# Mutating a minibinder against a putative bacterial thermonuclease

The target, a putative bacterial thermonuclease: MMFSVNIFSANMYKVLYVSDGDTVAVKKIENNKETGNLIKVRLYGIDAPELKQDYGYASKEFLMKLIRGKTVRIEGNKNDRYGRLLGTVYYSNENINEKMVATGNAWWYEKYDKKNTKLKQLQENAQKNKLGLFAKKGYITPWEFRKMKSNKK

The starting 78-residue minibinder: DDDDDDDKNMNLEKYADKVDRILIVYDEDDGEPYYVAVLYDKNGNILAFFRVALKNKEYVKKVEEFIKRYGIKAKYEQ

Predicted complex (target, then binder):
Amino acid sequence: MMFSVNIFSANMYKVLYVSDGDTVAVKKIENNKETGNLIKVRLYGIDAPELKQDYGYASKEFLMKLIRGKTVRIEGNKNDRYGRLLGTVYYSNENINEKMVATGNAWWYEKYDKKNTKLKQLQENAQKNKLGLFAKKGYITPWEFRKMKSNKK
Amino acid sequence: DDDDDDDKNMNLEKYADKVDRILIVYDEDDGEPYYVAVLYDKNGNILAFFRVALKNKEYVKKVEEFIKRYGIKAKYEQ
Repeated sequence: MMFSVNIFSANMYKVLYVSDGDTVAVKKIENNKETGNLIKVRLYGIDAPELKQDYGYASKEFLMKLIRGKTVRIEGNKNDRYGRLLGTVYYSNENINEKMVATGNAWWYEKYDKKNTKLKQLQENAQKNKLGLFAKKGYITPWEFRKMKSNKK
Repeated sequence: DDDDDDDKNMNLEKYADKVDRILIVYDEDDGEPYYVAVLYDKNGNILAFFRVALKNKEYVKKVEEFIKRYGIKAKYEQ
């Protein structure tokens, strides 16, 4: 029996490690093997708590449990100014970027993905149901956290 | 000077009988250099990974001694 699986292999990557709740390091998969240089991938449209911010390690651990060591599909062809591939990560037909927001493990990053009404709704639901990082009152966004840290200099 | 993000429970010896090779990937965070050690088994499966701040001389030495003690193949990348 022939499968058309090969149509999608061009965008397949092995997740080597997770840096934080919105950044992973991958290698491209070709002929079922890791090839080429390491690629840092920034999960597009979301912003996870910084590692030193409240819930930051929990967010990282959640992403690790989902995809560390797995082969994922990544959509996206643009890099940010730091050379990271801006991507949407899929595993087992799940949009991992959306799952991070839906479970309260990251924020929708409106500044960079203003028209993403799905992420907006997922965040609103996670906030309403006090999921993940939203379970604790007084939460602040990662961009607010970064601004506070920058102002101390 | 914030604390590094080293894994407090780094137990390299747990993997000694399965590890085939280690990939060391250098990077930095806010100007603080670190690497990630990625441990592979002989089939290419990832057993574990550990982040090590370069200023943490104890952990850097621990990884170096592990590699030398067991003759593990190491590759170094950016």

The binder initially laid its β-sheet against the target strand carrying Lys14, Leu16 and Tyr17, reaching across to helical Met64 and loop residue Arg68. Around the edges, its acidic side chains paired with target Lys27, Lys40 and Lys149. All structures and binding effects here were predicted by computation, not measured.

Each design was made from the current lead, the best sequence up to that point, and compared with it. All mutations were in the binder.

## Design 1: L23F, L47I and A48L

Leu23, on the binder's first strand, grazed target Leu16 and Lys27, while Leu47 and Ala48, on the third, brushed target Arg68. The combination was predicted to be a major setback. No reliable binding pose emerged. Extra bulk at 23 and 48 may have crowded the sheet, but the mutations could not be separated.

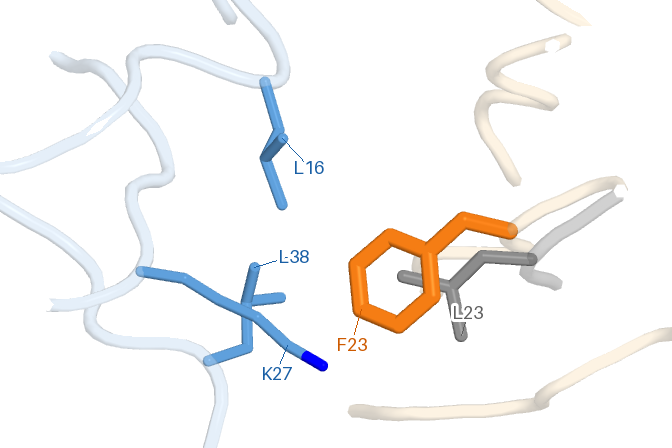
L23F with target Leu16, Lys27 and Leu38, showing the old side chain in gray, the new in orange and the target's residues in blue. Dashes in these pictures mark polar contacts in a single prediction; some don't hold up in repeat predictions, and the text doesn't count them.

## Design 2: L23E and G44E

L23E put a charge on the first strand, and G44E replaced a loop glycine whose backbone hydrogen-bonded to target Lys14. Assessed computationally, this binder fell far short of the current lead. Its placement was uncertain. Despite the nearby target lysines, the loop may have needed glycine's flexibility, or position 23 a nonpolar side chain.

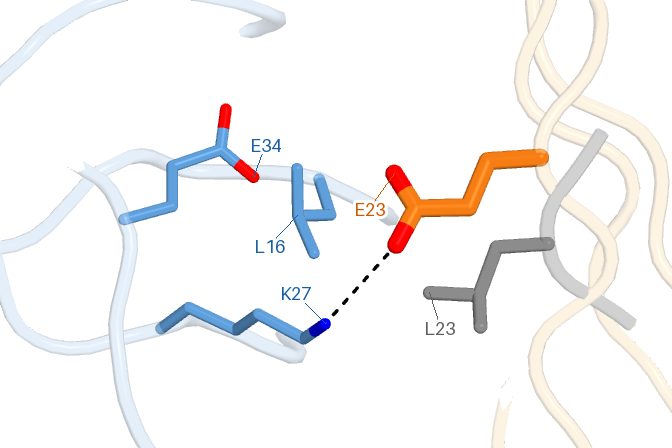
L23E with target Leu16, Lys27 and Glu34.

## Design 3: D3W, L23W and D27P

Alongside L23W, this design changed Asp3, whose backbone hydrogen-bonded to target Lys52, and Asp27, a first-strand residue salt-bridged to target Lys40. The model estimated that binding diminished sharply. It found no convincing complex. Proline cannot form that salt bridge and tends to disrupt strands, though either tryptophan could also have contributed.

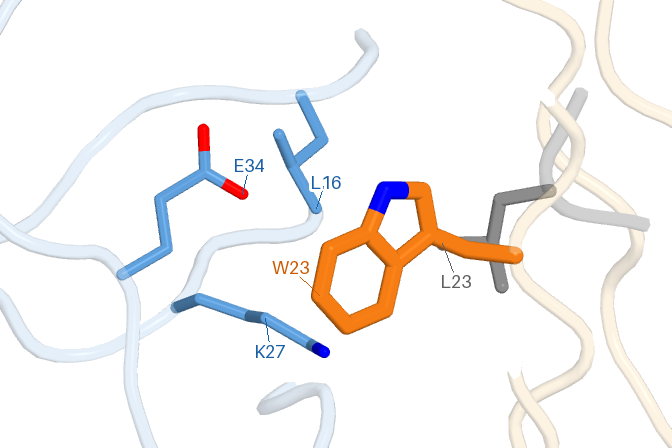
L23W with target Leu16, Lys27 and Glu34.

## Design 4: Y34R

Tyr34, on the second strand, lightly touched target Lys40. Against the current lead, Y34R was predicted to be worse. Arginine found no stable partner, although binder Asp27 gained a hydrogen bond to target Tyr17. A positive charge near Lys40 may have been unwelcome in this setting.

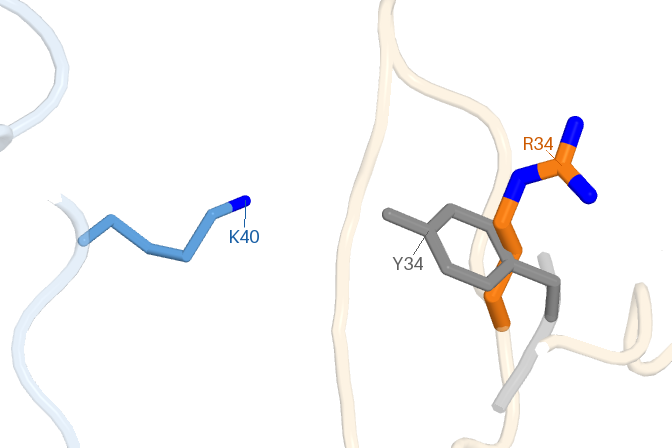
Y34R with target Lys40.

## Design 5: D30K

This mutation reversed the charge of Asp30, a loop residue salt-bridged to target Lys149. It yielded a much looser predicted binder, with no dependable pose. Attraction to that lysine had presumably become repulsion.

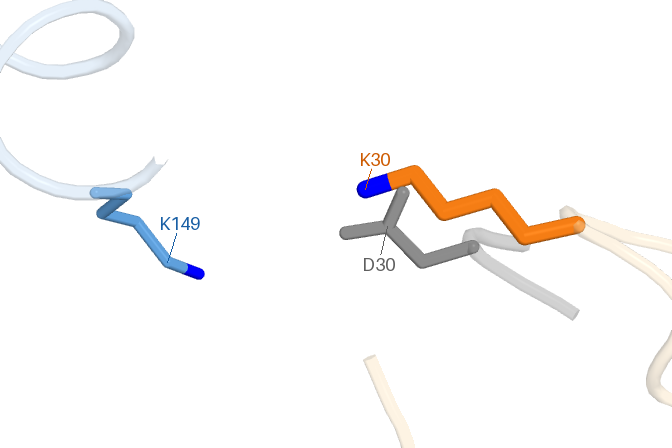
D30K with target Lys149.

## Design 6: K8R and K61R

Neither Lys8, in the N-terminal loop, nor Lys61, in the second helix, had a steady contact with the target. Predicted engagement intensified, and this design became the current lead. Arg8 packed against target Tyr57, while Arg61 made no lasting contact. Arginine's flat guanidinium group suits an aromatic ring, which offered a plausible explanation, but neither mutation was tried alone.

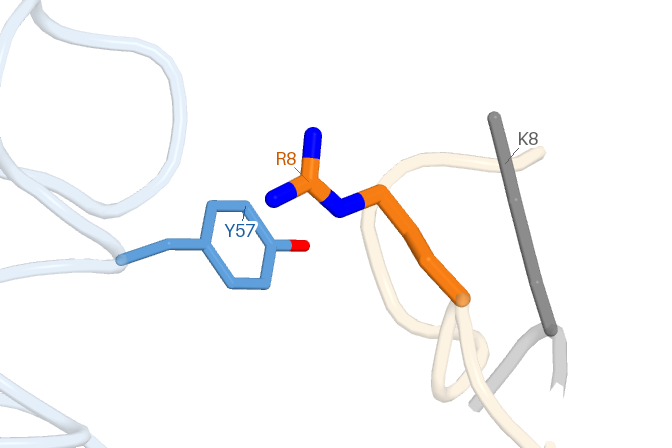
K8R with target Tyr57.

## Design 7: D6K, R8Q and F49Y

Binder Asp6 skimmed target Tyr57, and Arg8 rested against it. Phe49, on the third strand, packed among target Tyr17, Val18, Lys60, Met64 and Arg68. The three mutations were likely a setback, according to the prediction.

Lys6 took up packing on Tyr57 as Gln8 let go. Tyr49 kept Tyr17 and Arg68 and hydrogen-bonded to the Val18 backbone, but lost Lys60 and Met64. Binder Val25 gained target Leu38, while binder Ile46 lost target Gly69. The new contacts apparently did not repay the losses.

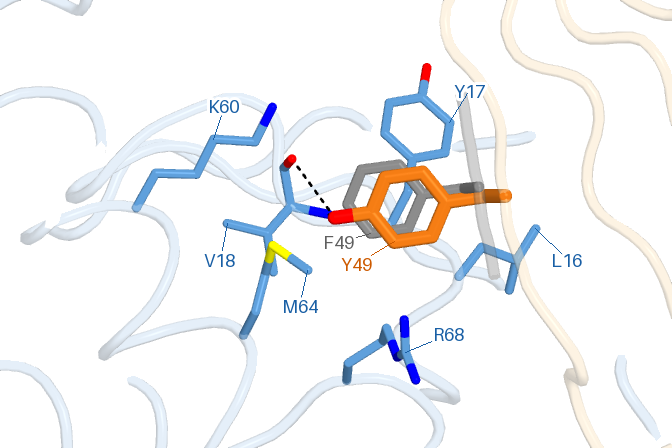
F49Y with target Tyr17, Val18, Lys60, Met64 and Arg68.

## Design 8: D6E, L23M and F49I

This design lengthened Asp6 near target Tyr57, made Leu23 more flexible near target Leu16, and swapped the well-packed Phe49 ring for a branched side chain. On computed assessment it badly underperformed the current lead. Without a trustworthy pose, contacts could not explain why.

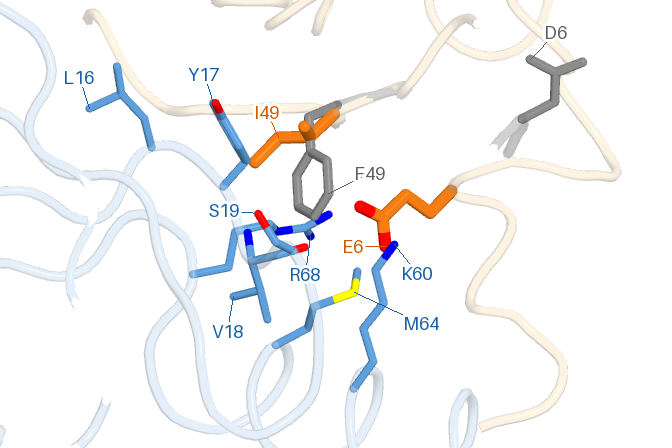
F49I and D6E, laid onto the earlier design's pose, with target Tyr17, Val18, Lys60, Met64 and Arg68.

## Design 9: F49D

Here a small acid replaced Phe49, in the patch bounded by target Tyr17, Met64 and Arg68. The model estimated that F49D boosted binding, and it joined K8R and K61R in the current lead.

Asp49 still packed on Tyr17 and formed a salt bridge with Arg68, giving up Val18, Lys60 and Met64. Binder Val25 gained contact with Tyr17, while Arg8 lost target Tyr57. Pairing with the arginine seemed to be worth more than broad hydrophobic coverage.

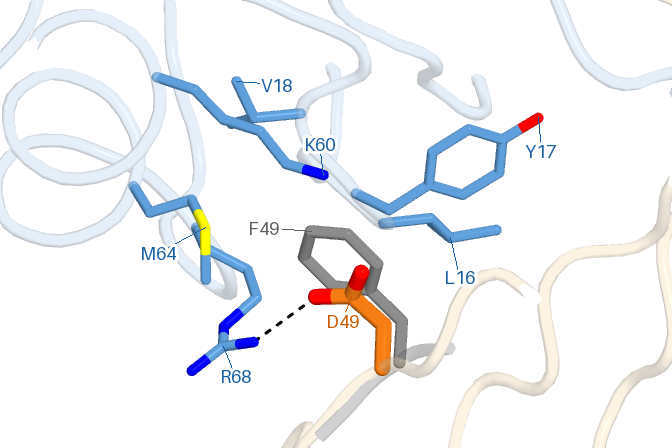
F49D with target Tyr17, Val18, Lys60, Met64 and Arg68.

## Design 10: Y40N and I46L

Tyr40, on the second strand, packed against and hydrogen-bonded to target Glu34. Loop residue Ile46 sat on target Lys14, Leu16 and Gly69. Set beside the current lead, the pair was predicted to be far worse.

Asn40 had no steady partner, Leu46 packed on target Arg68 instead, and binder Gly44 lost its backbone bond to Lys14. This edge probably depended on tyrosine's reach, isoleucine's shape, or both.

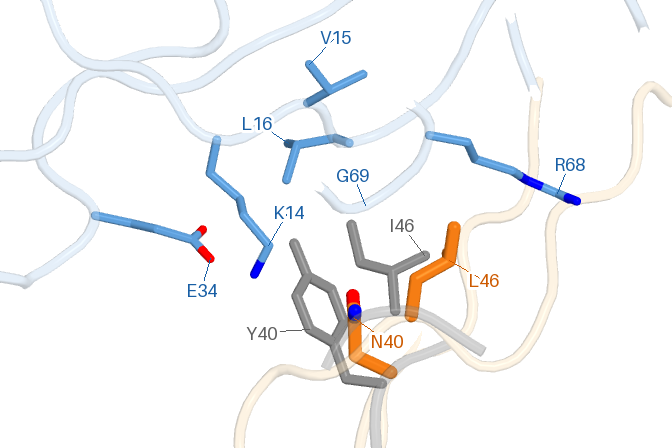
I46L and Y40N with target Lys14, Leu16, Glu34, Arg68 and Gly69.

## Design 11: A48Q and D49W

Ala48 lay at the fringe of target Arg68, while Asp49 salt-bridged to it and packed on target Tyr17. Applied to this binder, the mutations gave much weaker predicted binding.

Gln48 remained marginal. Trp49 recovered the whole patch that phenylalanine had covered, including target Val18, Lys60 and Met64, but sacrificed the salt bridge. That again suggested charge mattered more than coverage here, although A48Q may have shared the cost.

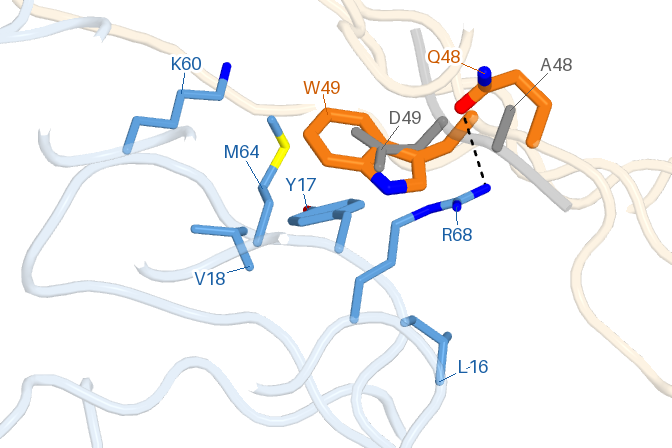
D49W and A48Q with target Tyr17, Val18, Lys60, Met64 and Arg68.

## Design 12: D27Y and A48R

These mutations replaced Asp27, the partner of target Lys40, and Ala48, beside target Arg68. Modelled engagement waned severely, leaving no credible pose. Removing a salt bridge and placing arginine next to arginine were both plausible causes.

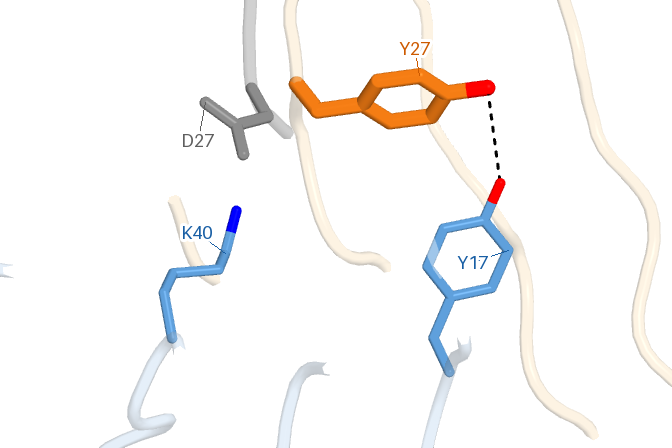
D27Y with target Tyr17 and Lys40.

## Design 13: D29H, Y34R and R51I

Asp29, on the first strand, had no steady contact. Tyr34 brushed target Lys40, and Arg51, on the third strand, grazed target Leu51. The prediction marked this trio as a likely improvement, and all three entered the current lead.

His29 packed on target Ser19 and Thr23 and hydrogen-bonded to target Asp20. Arg34 hydrogen-bonded to Ser19, and Ile51 packed on target Tyr17. Binder Asp27 also bonded to Tyr17, and the binder's Glu28 backbone to Lys40. On the other hand, binder Val25 left Tyr17, and binder Asp30 sat near the like charge of target Glu50.

Y34R alone had been unfavorable in the starting binder, so its effect probably depended on its neighbors, unless the other mutations simply outweighed it.

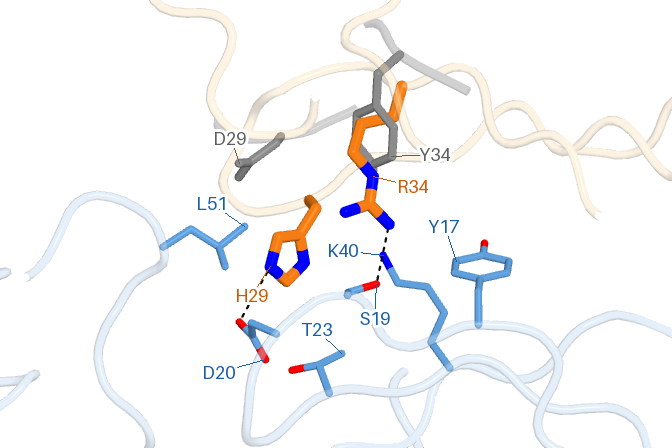
D29H and Y34R with target Tyr17, Ser19, Asp20, Thr23 and Lys40.

## Design 14: V25A

Val25, on the first strand, packed against target Leu38. Once assessed, V25A was predicted to fall well below the current lead. Alanine hardly reached Leu38, the binder's Glu28 backbone lost target Lys40, and His29 slipped off target Ser19. Valine probably both filled space and steadied the strand carrying those contacts.

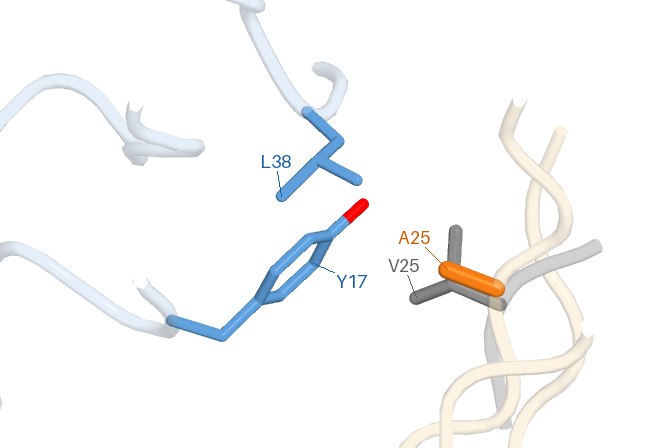
V25A with target Tyr17 and Leu38.

## Design 15: Y40H and E77D

Tyr40 held target Glu34, and Glu77, on the fourth strand, salt-bridged to target Lys27. The model estimated that these mutations reduced binding.

Asp77 preserved the salt bridge, but His40 lost Glu34 and only skimmed target Lys14 and Leu16. Binder Val25 regained target Tyr17, while Glu28 lost its backbone bond to target Lys40. As with asparagine, the shorter side chain at 40 was the natural suspect, though it was not isolated.

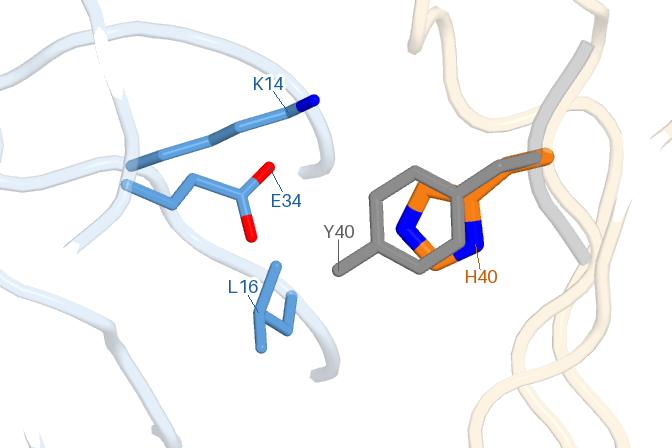
Y40H with target Lys14, Leu16 and Glu34.

## Design 16: R34E, V38A and I46E

Arg34 hydrogen-bonded to target Ser19, second-strand Val38 packed on target Tyr17, and Ile46 covered target Lys14, Leu16 and Gly69. Relative to the current lead, the computed result was far worse. No well-defined complex formed, perhaps because hydrophobic packing and a polar contact were disturbed together.

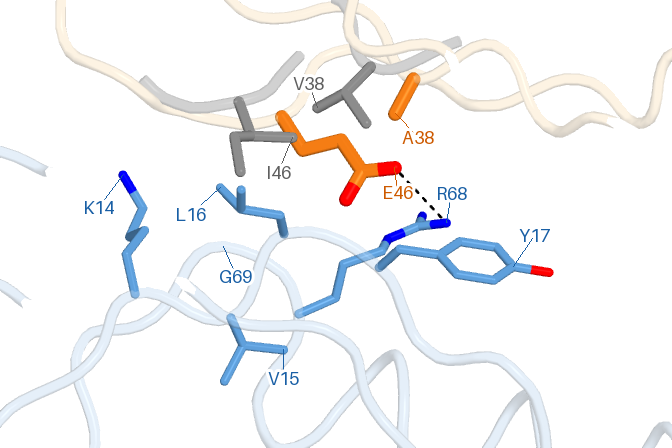
I46E and V38A with target Lys14, Leu16, Tyr17 and Gly69.

## Design 17: I51L and E77Q

Ile51 rested on target Tyr17, and Glu77 paired with target Lys27. Together, the mutations produced a far looser binder in the prediction.

Leu51 made no steady contact, and Gln77 offered Lys27 only a neutral hydrogen bond. Binder Glu28 lost its backbone bond to target Lys40, and His29 lost target Ser19 and Asp20. Small changes in branching and charge may have shifted the whole sheet.

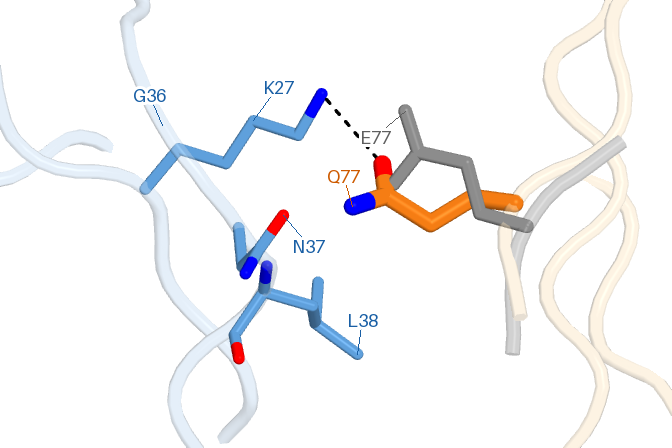
E77Q with target Lys27 and Leu38.

## The resulting binder

Design 13 was best overall, carrying K8R, D29H, Y34R, F49D, R51I and K61R. It was predicted to bind far better than the starting sequence, with a confidently modelled interface.

Its sequence: DDDDDDDRNMNLEKYADKVDRILIVYDEHDGEPRYVAVLYDKNGNILADFIVALKNKEYVRKVEEFIKRYGIKAKYEQ

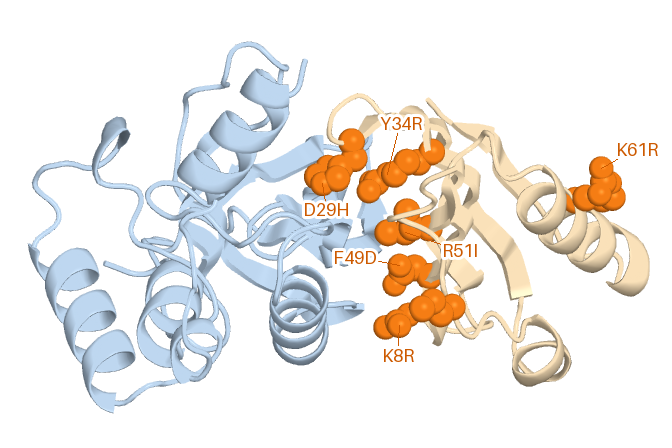
The final complex, with the target in pale blue, the binder in pale orange and side chains that differ from the start as orange spheres.

## What this target wants from a binder

The predictions favored β-branched hydrophobic residues along the binder's contact face: Val36, Val38 and Ile51 on target Tyr17, Val25 on target Leu38, and Ile46 on target Lys14 and Leu16. Around these they favored acids facing positive charges, with Asp49 at target Arg68 and Glu77 at target Lys27.

Polar contacts completed the preferred interface. Binder Tyr40 reached target Glu34, Asp27 bonded to target Tyr17, and the Gly44 backbone held target Lys14. His29 and Arg34, introduced together with Ile51, engaged the target around Ser19 and Asp20.

The clearest things to avoid were shrinking Val25, putting lysine at 30 and introducing Arg34 on its own. Asp30 ended up near target Asp20 and Glu50, however, so its early preference might not persist. Shortening Tyr40, swapping either interface isoleucine for leucine, and replacing Leu23, Asp27 or Ala48 were disfavored only in combinations. At position 49, the predictions preferred a small, well-placed charge to a large aromatic ring.